# Mutating an antibody Fv against an NTF2 family protein

The starting design was an antibody Fv modelled against a nuclear transport factor 2 (NTF2) family protein from an Acidobacteriota bacterium, possibly a single domain of it. All structures and binding outcomes here were computed, not measured.

Target: MDSTVAALYDVISGPAGKRDWDRFRSLFIPGARLIPTGPRPTGEVGSRVLTIEDYVQRAGAAFEKQGFFEREASRRLERFGNIAHIFSTYESRHAKDDAKPFQRGINSIQLMNDGKRWWVVTIFWQGEDEKNPLPAEYLRTRN

Starting design: VH: QVQLQQSGAELVRPGTSVKVSCKASGYTFTRHYIEWIKQRPGQGLEWIGVIDPRSGKANYNEKFRVKATLTADKSSSTAYMQLSSLTSDDSAVYFCARDFLHYWGQGTLVTVSA VL: DIVMTQAAPSVPVTPGESVSISCRSSKSVLGIDGVDYLFWFLQRPGQSPQVLIYRASFRASGVPDRFSGSGSGTAFTLRISRVEAEDVGVYYCMQEFMFPYTFGSGTRLEIK

Predicted structure:
Amino acid sequence: MDSTVAALYDVISGPAGKRDWDRFRSLFIPGARLIPTGPRPTGEVGSRVLTIEDYVQRAGAAFEKQGFFEREASRRLERFGNIAHIFSTYESRHAKDDAKPFQRGINSIQLMNDGKRWWVVTIFWQGEDEKNPLPAEYLRTRN
Amino acid sequence: QVQLQQSGAELVRPGTSVKVSCKASGYTFTRHYIEWIKQRPGQGLEWIGVIDPRSGKANYNEKFRVKATLTADKSSSTAYMQLSSLTSDDSAVYFCARDFLHYWGQGTLVTVSA
Amino acid sequence: DIVMTQAAPSVPVTPGESVSISCRSSKSVLGIDGVDYLFWFLQRPGQSPQVLIYRASFRASGVPDRFSGSGSGTAFTLRISRVEAEDVGVYYCMQEFMFPYTFGSGTRLEIK
Repeated sequence: MDSTVAALYDVISGPAGKRDWDRFRSLFIPGARLIPTGPRPTGEVGSRVLTIEDYVQRAGAAFEKQGFFEREASRRLERFGNIAHIFSTYESRHAKDDAKPFQRGINSIQLMNDGKRWWVVTIFWQGEDEKNPLPAEYLRTRN
Repeated sequence: QVQLQQSGAELVRPGTSVKVSCKASGYTFTRHYIEWIKQRPGQGLEWIGVIDPRSGKANYNEKFRVKATLTADKSSSTAYMQLSSLTSDDSAVYFCARDFLHYWGQGTLVTVSA
Repeated sequence: DIVMTQAAPSVPVTPGESVSISCRSSKSVLGIDGVDYLFWFLQRPGQSPQVLIYRASFRASGVPDRFSGSGSGTAFTLRISRVEAEDVGVYYCMQEFMFPYTFGSGTRLEIK
């Protein structure tokens, strides 16, 4: 499970350029959903349900124009048998060594184990904003 | 409640250094970033840089990379900005602010005078 | 560097009327998340800047609904309806998308 989540963050991270999208696709079950959620400019909250290919097209174009590095700052895990859920705090940077991320938020990651490995079923996420600060338990812990 | 309390006004001579403090309270100091902003009298705002108090890592506006040094002391929940080799162009009000910029210090006037 | 341009250095207004203040960025501040990392601040004389609008269109806590932000990408507008005397000050836009973070030159709101 740790290796699957690590691969998720690793495959989308890099300097401006094309990502290894075949590696990205290999992490997900068929029919997996990627669901950004948050306030719209008009004020209401909405979600958009993306396929893997929808994400590849949208994020891929952006990543070719600008460096993007995303890492997990903390997580909370619940597991029962062959299903798991992770509330994974993410931080996104344009350069790996930037002191401050330009955005943070929570990836709600659902996973299943088929007996051989863990597969991503859904990533459902929302970015932090002034009205939705990250809860203290999901912030980066002390050093 | 979140507060950023800055040190008092400074009157300093050209060629010297000055260190401005920004003491944070009302939140966990190491979980948020501190930004520094310059405003010369009657003029606009310039971003100096940002520090991560947990790691001590900073990013600077290149204009200020040689001029300013950002540090943080976790034990006192205080961020610092040192300005070196002062000239009259460094005379300004300097603000600290926390990430998302809802919380600003009151500003510190630095006056560089012969 | 992303240059933030506020073309009008001042805008006169009669109390009770509406005014719009413009800001343009030399590069898009729209992230892949669909968020514009664009702020509007008010600085009253002798005070620290106060955030009015974050993410181009969201009012900060305690900011009256007569302040609204709009725009995306490279062009942004702050609208103030029913201007009051306490709205006098300098209005800045700022991007927090890419280092170095940059401010517009400011637009002074003047009661005529």

With each chain numbered sequentially, the heavy chain lay mainly along the target's Asp97–Pro101 loop, where heavy-chain Glu35 and light-chain Glu96 formed salt bridges with Lys100. The light chain also reached a helical patch around Phe63, the Pro39–Pro41 segment and the acidic Glu128–Glu130 loop. Each variant was compared with the reference, the best design up to that point.

## Heavy-chain R54K

Heavy-chain Arg54, in CDR-H2, only grazed the target's Arg140 and Thr141. Replacing it with lysine had no clear predicted effect. Lys54 made no lasting contact, suggesting that this peripheral position contributed little.

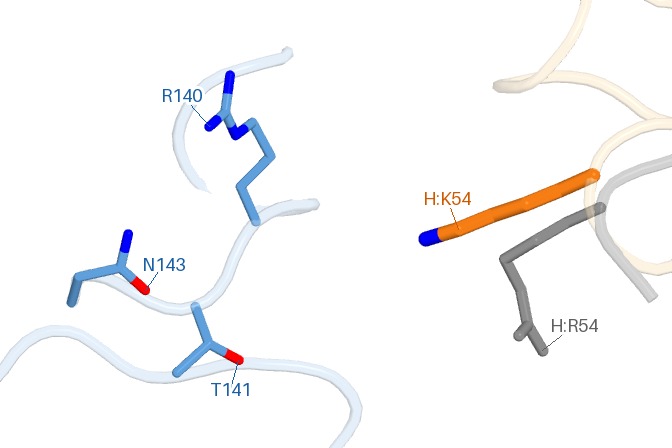
Heavy-chain R54K near target Arg140 and Thr141, with the old side chain gray, the new one orange and target residues blue. Dashes in these pictures mark polar contacts in a single prediction; the discussion ignores those that don't recur across predictions.

## Heavy-chain F100Y / light-chain F99W

Heavy-chain Phe100, in CDR-H3, had no consistent partner, while light-chain Phe99, in CDR-L3, rested against the target's Asp98 and Lys100. With both rings enlarged, the variant was predicted to bind far worse. It could not be placed reliably on the target, and either mutation could have been responsible.

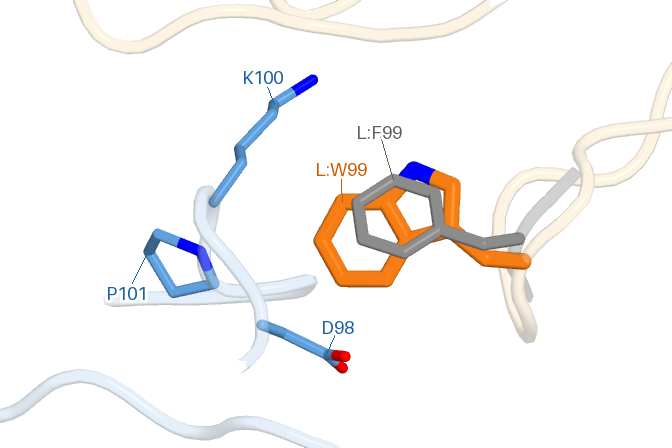
Light-chain F99W beside target Asp98, Lys100 and Pro101.

## Heavy-chain N59R

Heavy-chain Asn59, in CDR-H2, lay against the target's Asp98 and Ala99 and hydrogen-bonded to the Ala99 backbone. The arginine variant underperformed badly in silico. No dependable binding mode emerged; despite the nearby aspartates, a long cation may have been unable to replace a short amide fitted to the backbone.

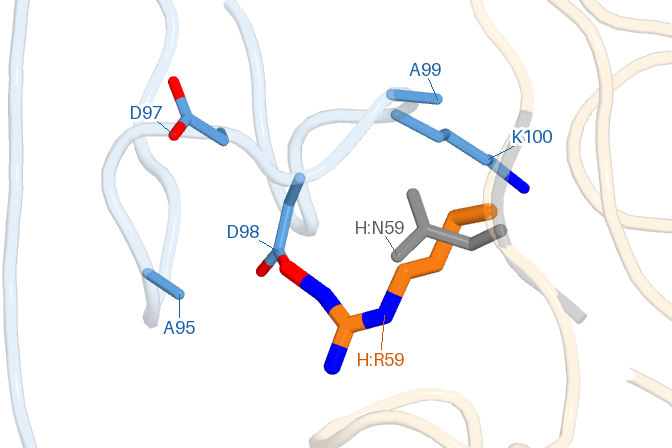
Heavy-chain N59R along the target's Asp97–Lys100 loop.

## Light-chain I32R

Light-chain Ile32, in CDR-L1, touched the target's Ala62, Phe63 and Phe68. Arginine here was level with the reference by the score. It kept the phenylalanine contacts, probably through its aliphatic stem, but lost Ala62. Elsewhere, heavy-chain Glu35 lost its salt bridge while light-chain Tyr101 gained contact with the target's Lys100.

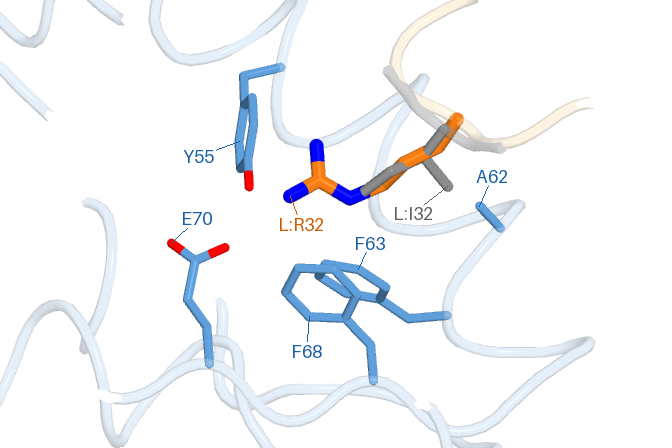
Light-chain I32R facing target Ala62, Phe63 and Phe68.

## Light-chain F58K

Light-chain Phe58, in CDR-L2, covered the target's Pro39, Arg40 and Pro41. The predicted effect of lysine was strongly negative. The complex became uncertain, plausibly because prolines pack well against an aromatic face, and lysine removed that face while bringing positive charge near Arg40.

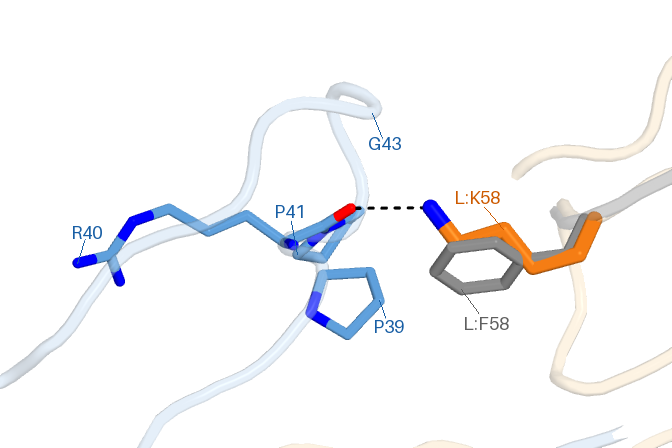
Light-chain F58K beside target Pro39, Arg40 and Pro41.

## Heavy-chain N59L / light-chain Y37H

These mutations replaced heavy-chain Asn59, the partner of the target's Ala99 backbone, and light-chain Tyr37, which packed against the target's Phe102 and Gln103 and hydrogen-bonded to the latter. The variant was inferior by the score. Its placement was unreliable. Leucine's side chain cannot hydrogen-bond and histidine is shorter than tyrosine, so either could have contributed.

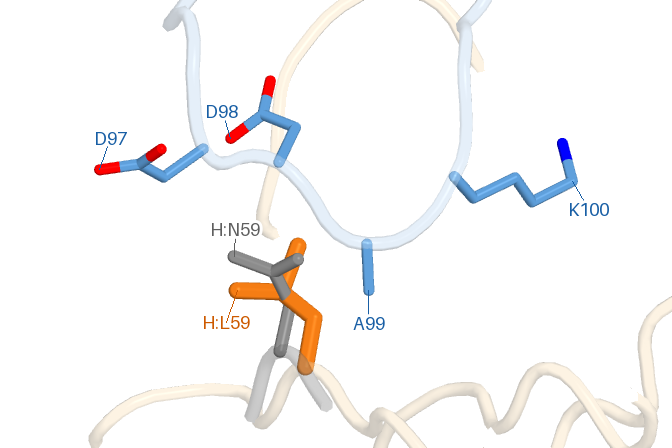
Heavy-chain N59L next to target Asp98, Ala99 and Lys100.

## Heavy-chain F100Y / light-chain M98R

Tyrosine again replaced the unengaged heavy-chain Phe100, while arginine replaced light-chain Met98, which touched the target's Gln66 and His94. Predicted binding was essentially unchanged. Tyr100 hydrogen-bonded to Glu128 and touched Asp129, whereas Arg98 kept only His94, and heavy-chain Glu35 lost its salt bridge. Gains and losses may have cancelled. That tyrosine was tolerated here pointed to light-chain F99W as the likelier cause of the earlier pair's decline.

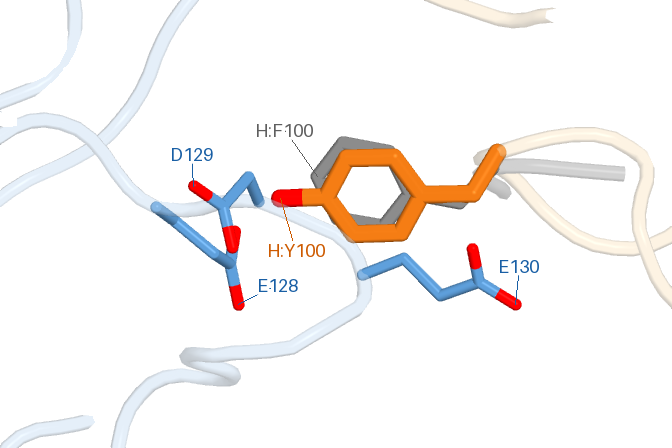
Heavy-chain F100Y near target Glu128, Asp129 and Glu130.

## Light-chain Y54H

Light-chain Tyr54, a framework residue, leaned on the target's Asp129 and Glu130. The histidine variant performed about as well as the reference in silico. His54 gave up Asp129 but hydrogen-bonded to Glu130, apparently an even trade.

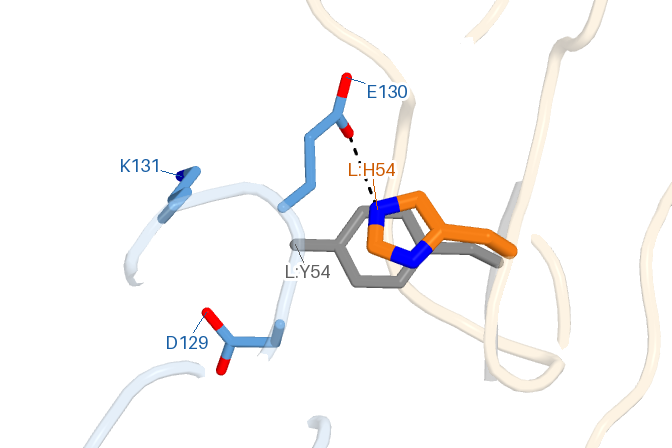
Light-chain Y54H beside target Asp129, Glu130 and Lys131.

## Heavy-chain A58L

Heavy-chain Ala58, in CDR-H2, just brushed the target's Ala99. With leucine, the predicted effect was neutral. The contact stayed marginal, so the extra bulk seemingly found nothing to fill.

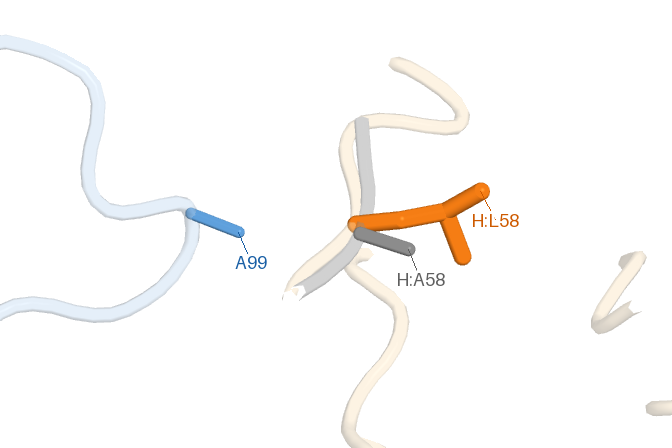
Heavy-chain A58L near target Ala99.

## Heavy-chain D52Y

Heavy-chain Asp52, also in CDR-H2, likewise made only glancing contact with the target's Ala99. The tyrosine variant was predicted to bind worse. It had no well-defined pose, and so slight an original contact did not explain the loss. The ring may have crowded the interface or disturbed the CDR's shape.

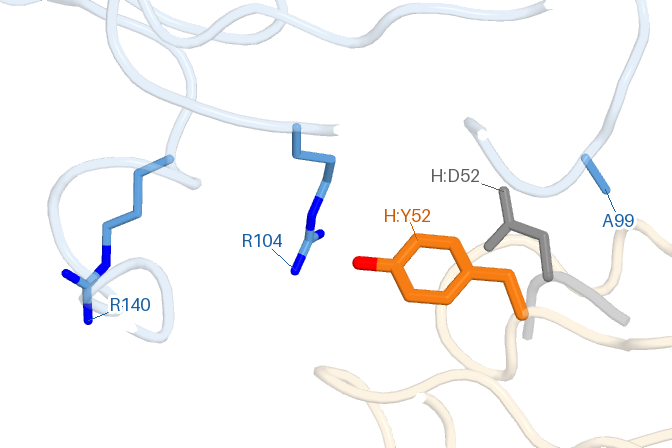
Heavy-chain D52Y among target Ala99, Arg104 and Arg140.

## Light-chain I32F

Light-chain Ile32, seated on the target's Ala62, Phe63 and Phe68, was next changed to phenylalanine. This variant outperformed the reference in silico and replaced it. Phe32 kept those partners, extended to Tyr55 and Ala59, and hydrogen-bonded through its backbone to Arg58. A broad ring probably covered this hydrophobic patch more fully than isoleucine or arginine had.

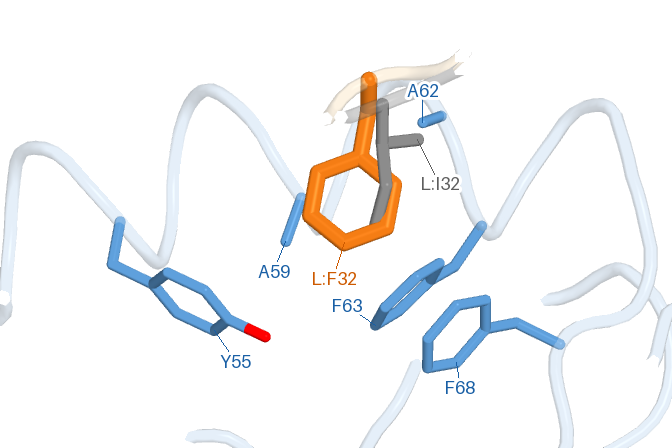
Light-chain I32F against target Tyr55, Ala59, Ala62, Phe63 and Phe68.

## Heavy-chain Y33A

Heavy-chain Tyr33, in CDR-H1, packed against the target's Lys100 and Pro101. Cutting it back to alanine gave a variant far inferior by the score. No convincing complex remained, suggesting that the ring had been an important support for this loop.

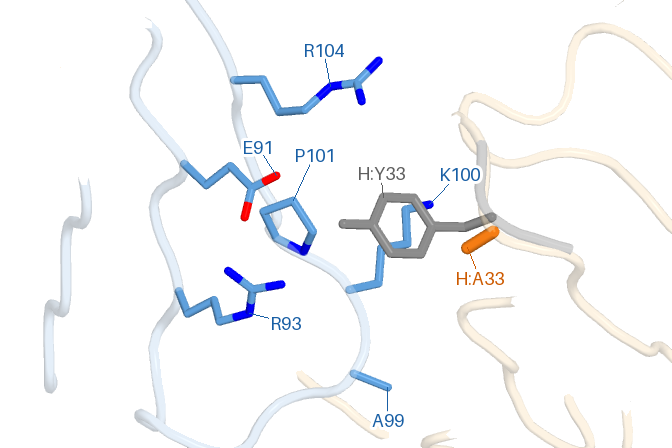
Heavy-chain Y33A beside target Lys100 and Pro101.

## Heavy-chain S55N

Heavy-chain Ser55, in CDR-H2, had no persistent contact with the target. Asparagine left predicted binding about where it was. It found no partner either, as expected for a position outside the interface.

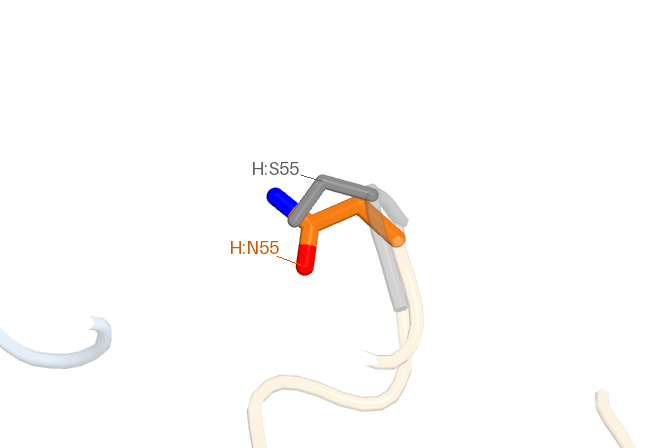
Heavy-chain S55N, with no target residue close enough to be drawn.

## Heavy-chain Y33V / light-chain Y54N

This variant shrank heavy-chain Tyr33, on the target's Lys100 and Pro101, and light-chain Tyr54, on Asp129 and Glu130. It was predicted to bind much worse. Val33 retained Lys100 but lost Pro101, and Asn54 kept only a hydrogen bond to Glu130. The earlier alanine and histidine results made position 33 the stronger suspect, although this pair could not separate them.

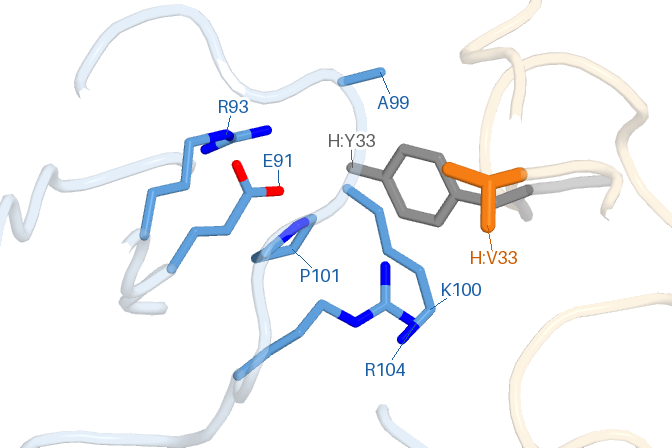
Heavy-chain Y33V near target Lys100 and Pro101.

## Heavy-chain F100R / light-chain A60S

In the current reference, heavy-chain Phe100 touched the target's Glu128, while light-chain Ala60 had no regular partner. The predicted effect of the two mutations was positive, and both were carried forward. Arg100 formed a salt bridge with Glu128, hydrogen-bonded to its backbone and touched Asp129, which light-chain Tyr54 and Arg55 no longer packed against. Ser60 hydrogen-bonded to Glu130. A cation and a hydroxyl both plausibly suited this acidic loop, and neither could be credited alone.

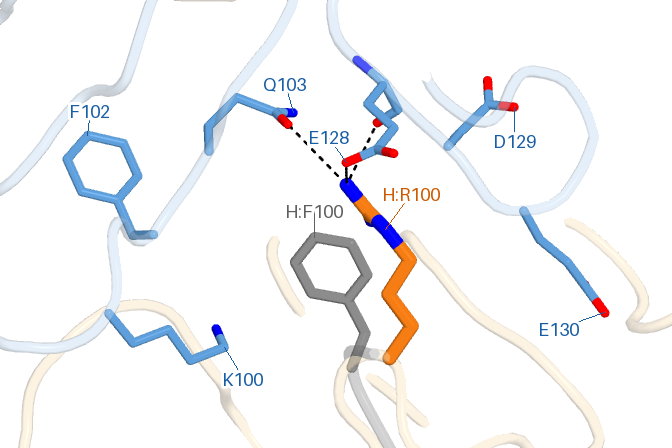
Heavy-chain F100R facing target Glu128, Asp129 and Glu130.

## Light-chain F97W

Light-chain Phe97, in CDR-L3, lay against the target's His94 and Phe102, with a backbone hydrogen bond to His94. The tryptophan variant was superior by the score and became the reference. Trp97 kept the same partners, perhaps covering them better with its larger ring. Heavy-chain Arg100 also gained a salt bridge to the target's Glu130, so the benefit may have been partly indirect.

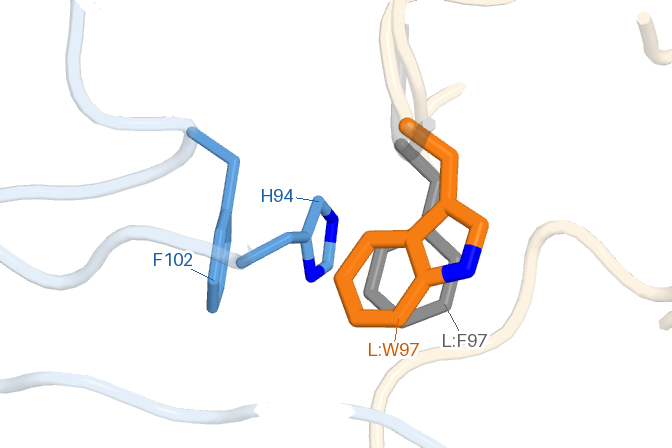
Light-chain F97W against target His94 and Phe102.

## The final design

The best design carried heavy-chain F100R and light-chain I32F/A60S/F97W. It was predicted to bind far better than the starting design, with a confidently modelled interface.

Final design: VH: QVQLQQSGAELVRPGTSVKVSCKASGYTFTRHYIEWIKQRPGQGLEWIGVIDPRSGKANYNEKFRVKATLTADKSSSTAYMQLSSLTSDDSAVYFCARDRLHYWGQGTLVTVSA VL: DIVMTQAAPSVPVTPGESVSISCRSSKSVLGFDGVDYLFWFLQRPGQSPQVLIYRASFRSSGVPDRFSGSGSGTAFTLRISRVEAEDVGVYYCMQEWMFPYTFGSGTRLEIK

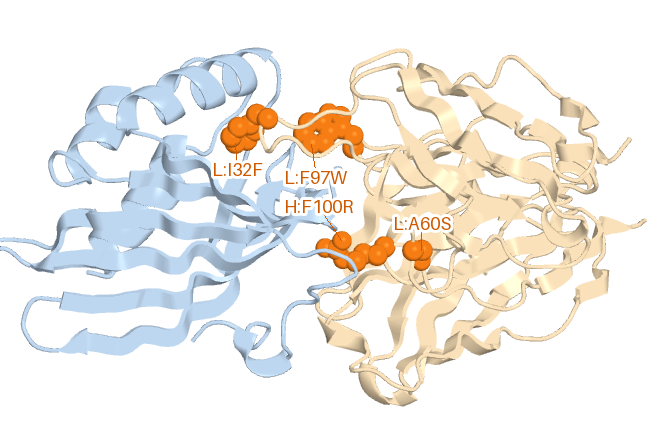
The final complex, with the target pale blue, the binder pale orange and side chains that differ from the start as orange spheres.

## What the predictions favored

The predictions favored aromatic rings on the target's nonpolar patches: light-chain Phe32 on Ala62, Phe63 and Phe68; light-chain Trp97 on His94 and Phe102; light-chain Phe58 on Pro39–Pro41; and heavy-chain Tyr33 on Lys100 and Pro101.

The acidic Glu128–Glu130 loop appeared to suit cations and hydrogen-bond donors, notably heavy-chain Arg100 and light-chain Arg55. Arg100 was only tested together with light-chain Ser60, whose hydrogen bond was absent from the final model. Along the target's Asp97–Lys100 loop, the design retained heavy-chain Asn59 against the Ala99 backbone and light-chain Glu96 opposite Lys100.

The changes to avoid, by these predictions, were shrinking heavy-chain Tyr33, putting lysine in place of light-chain Phe58, and introducing long or bulky side chains at heavy-chain 52 or 59 and probably light-chain 99. The mutations tried at peripheral heavy-chain positions 54, 55 and 58 made little difference.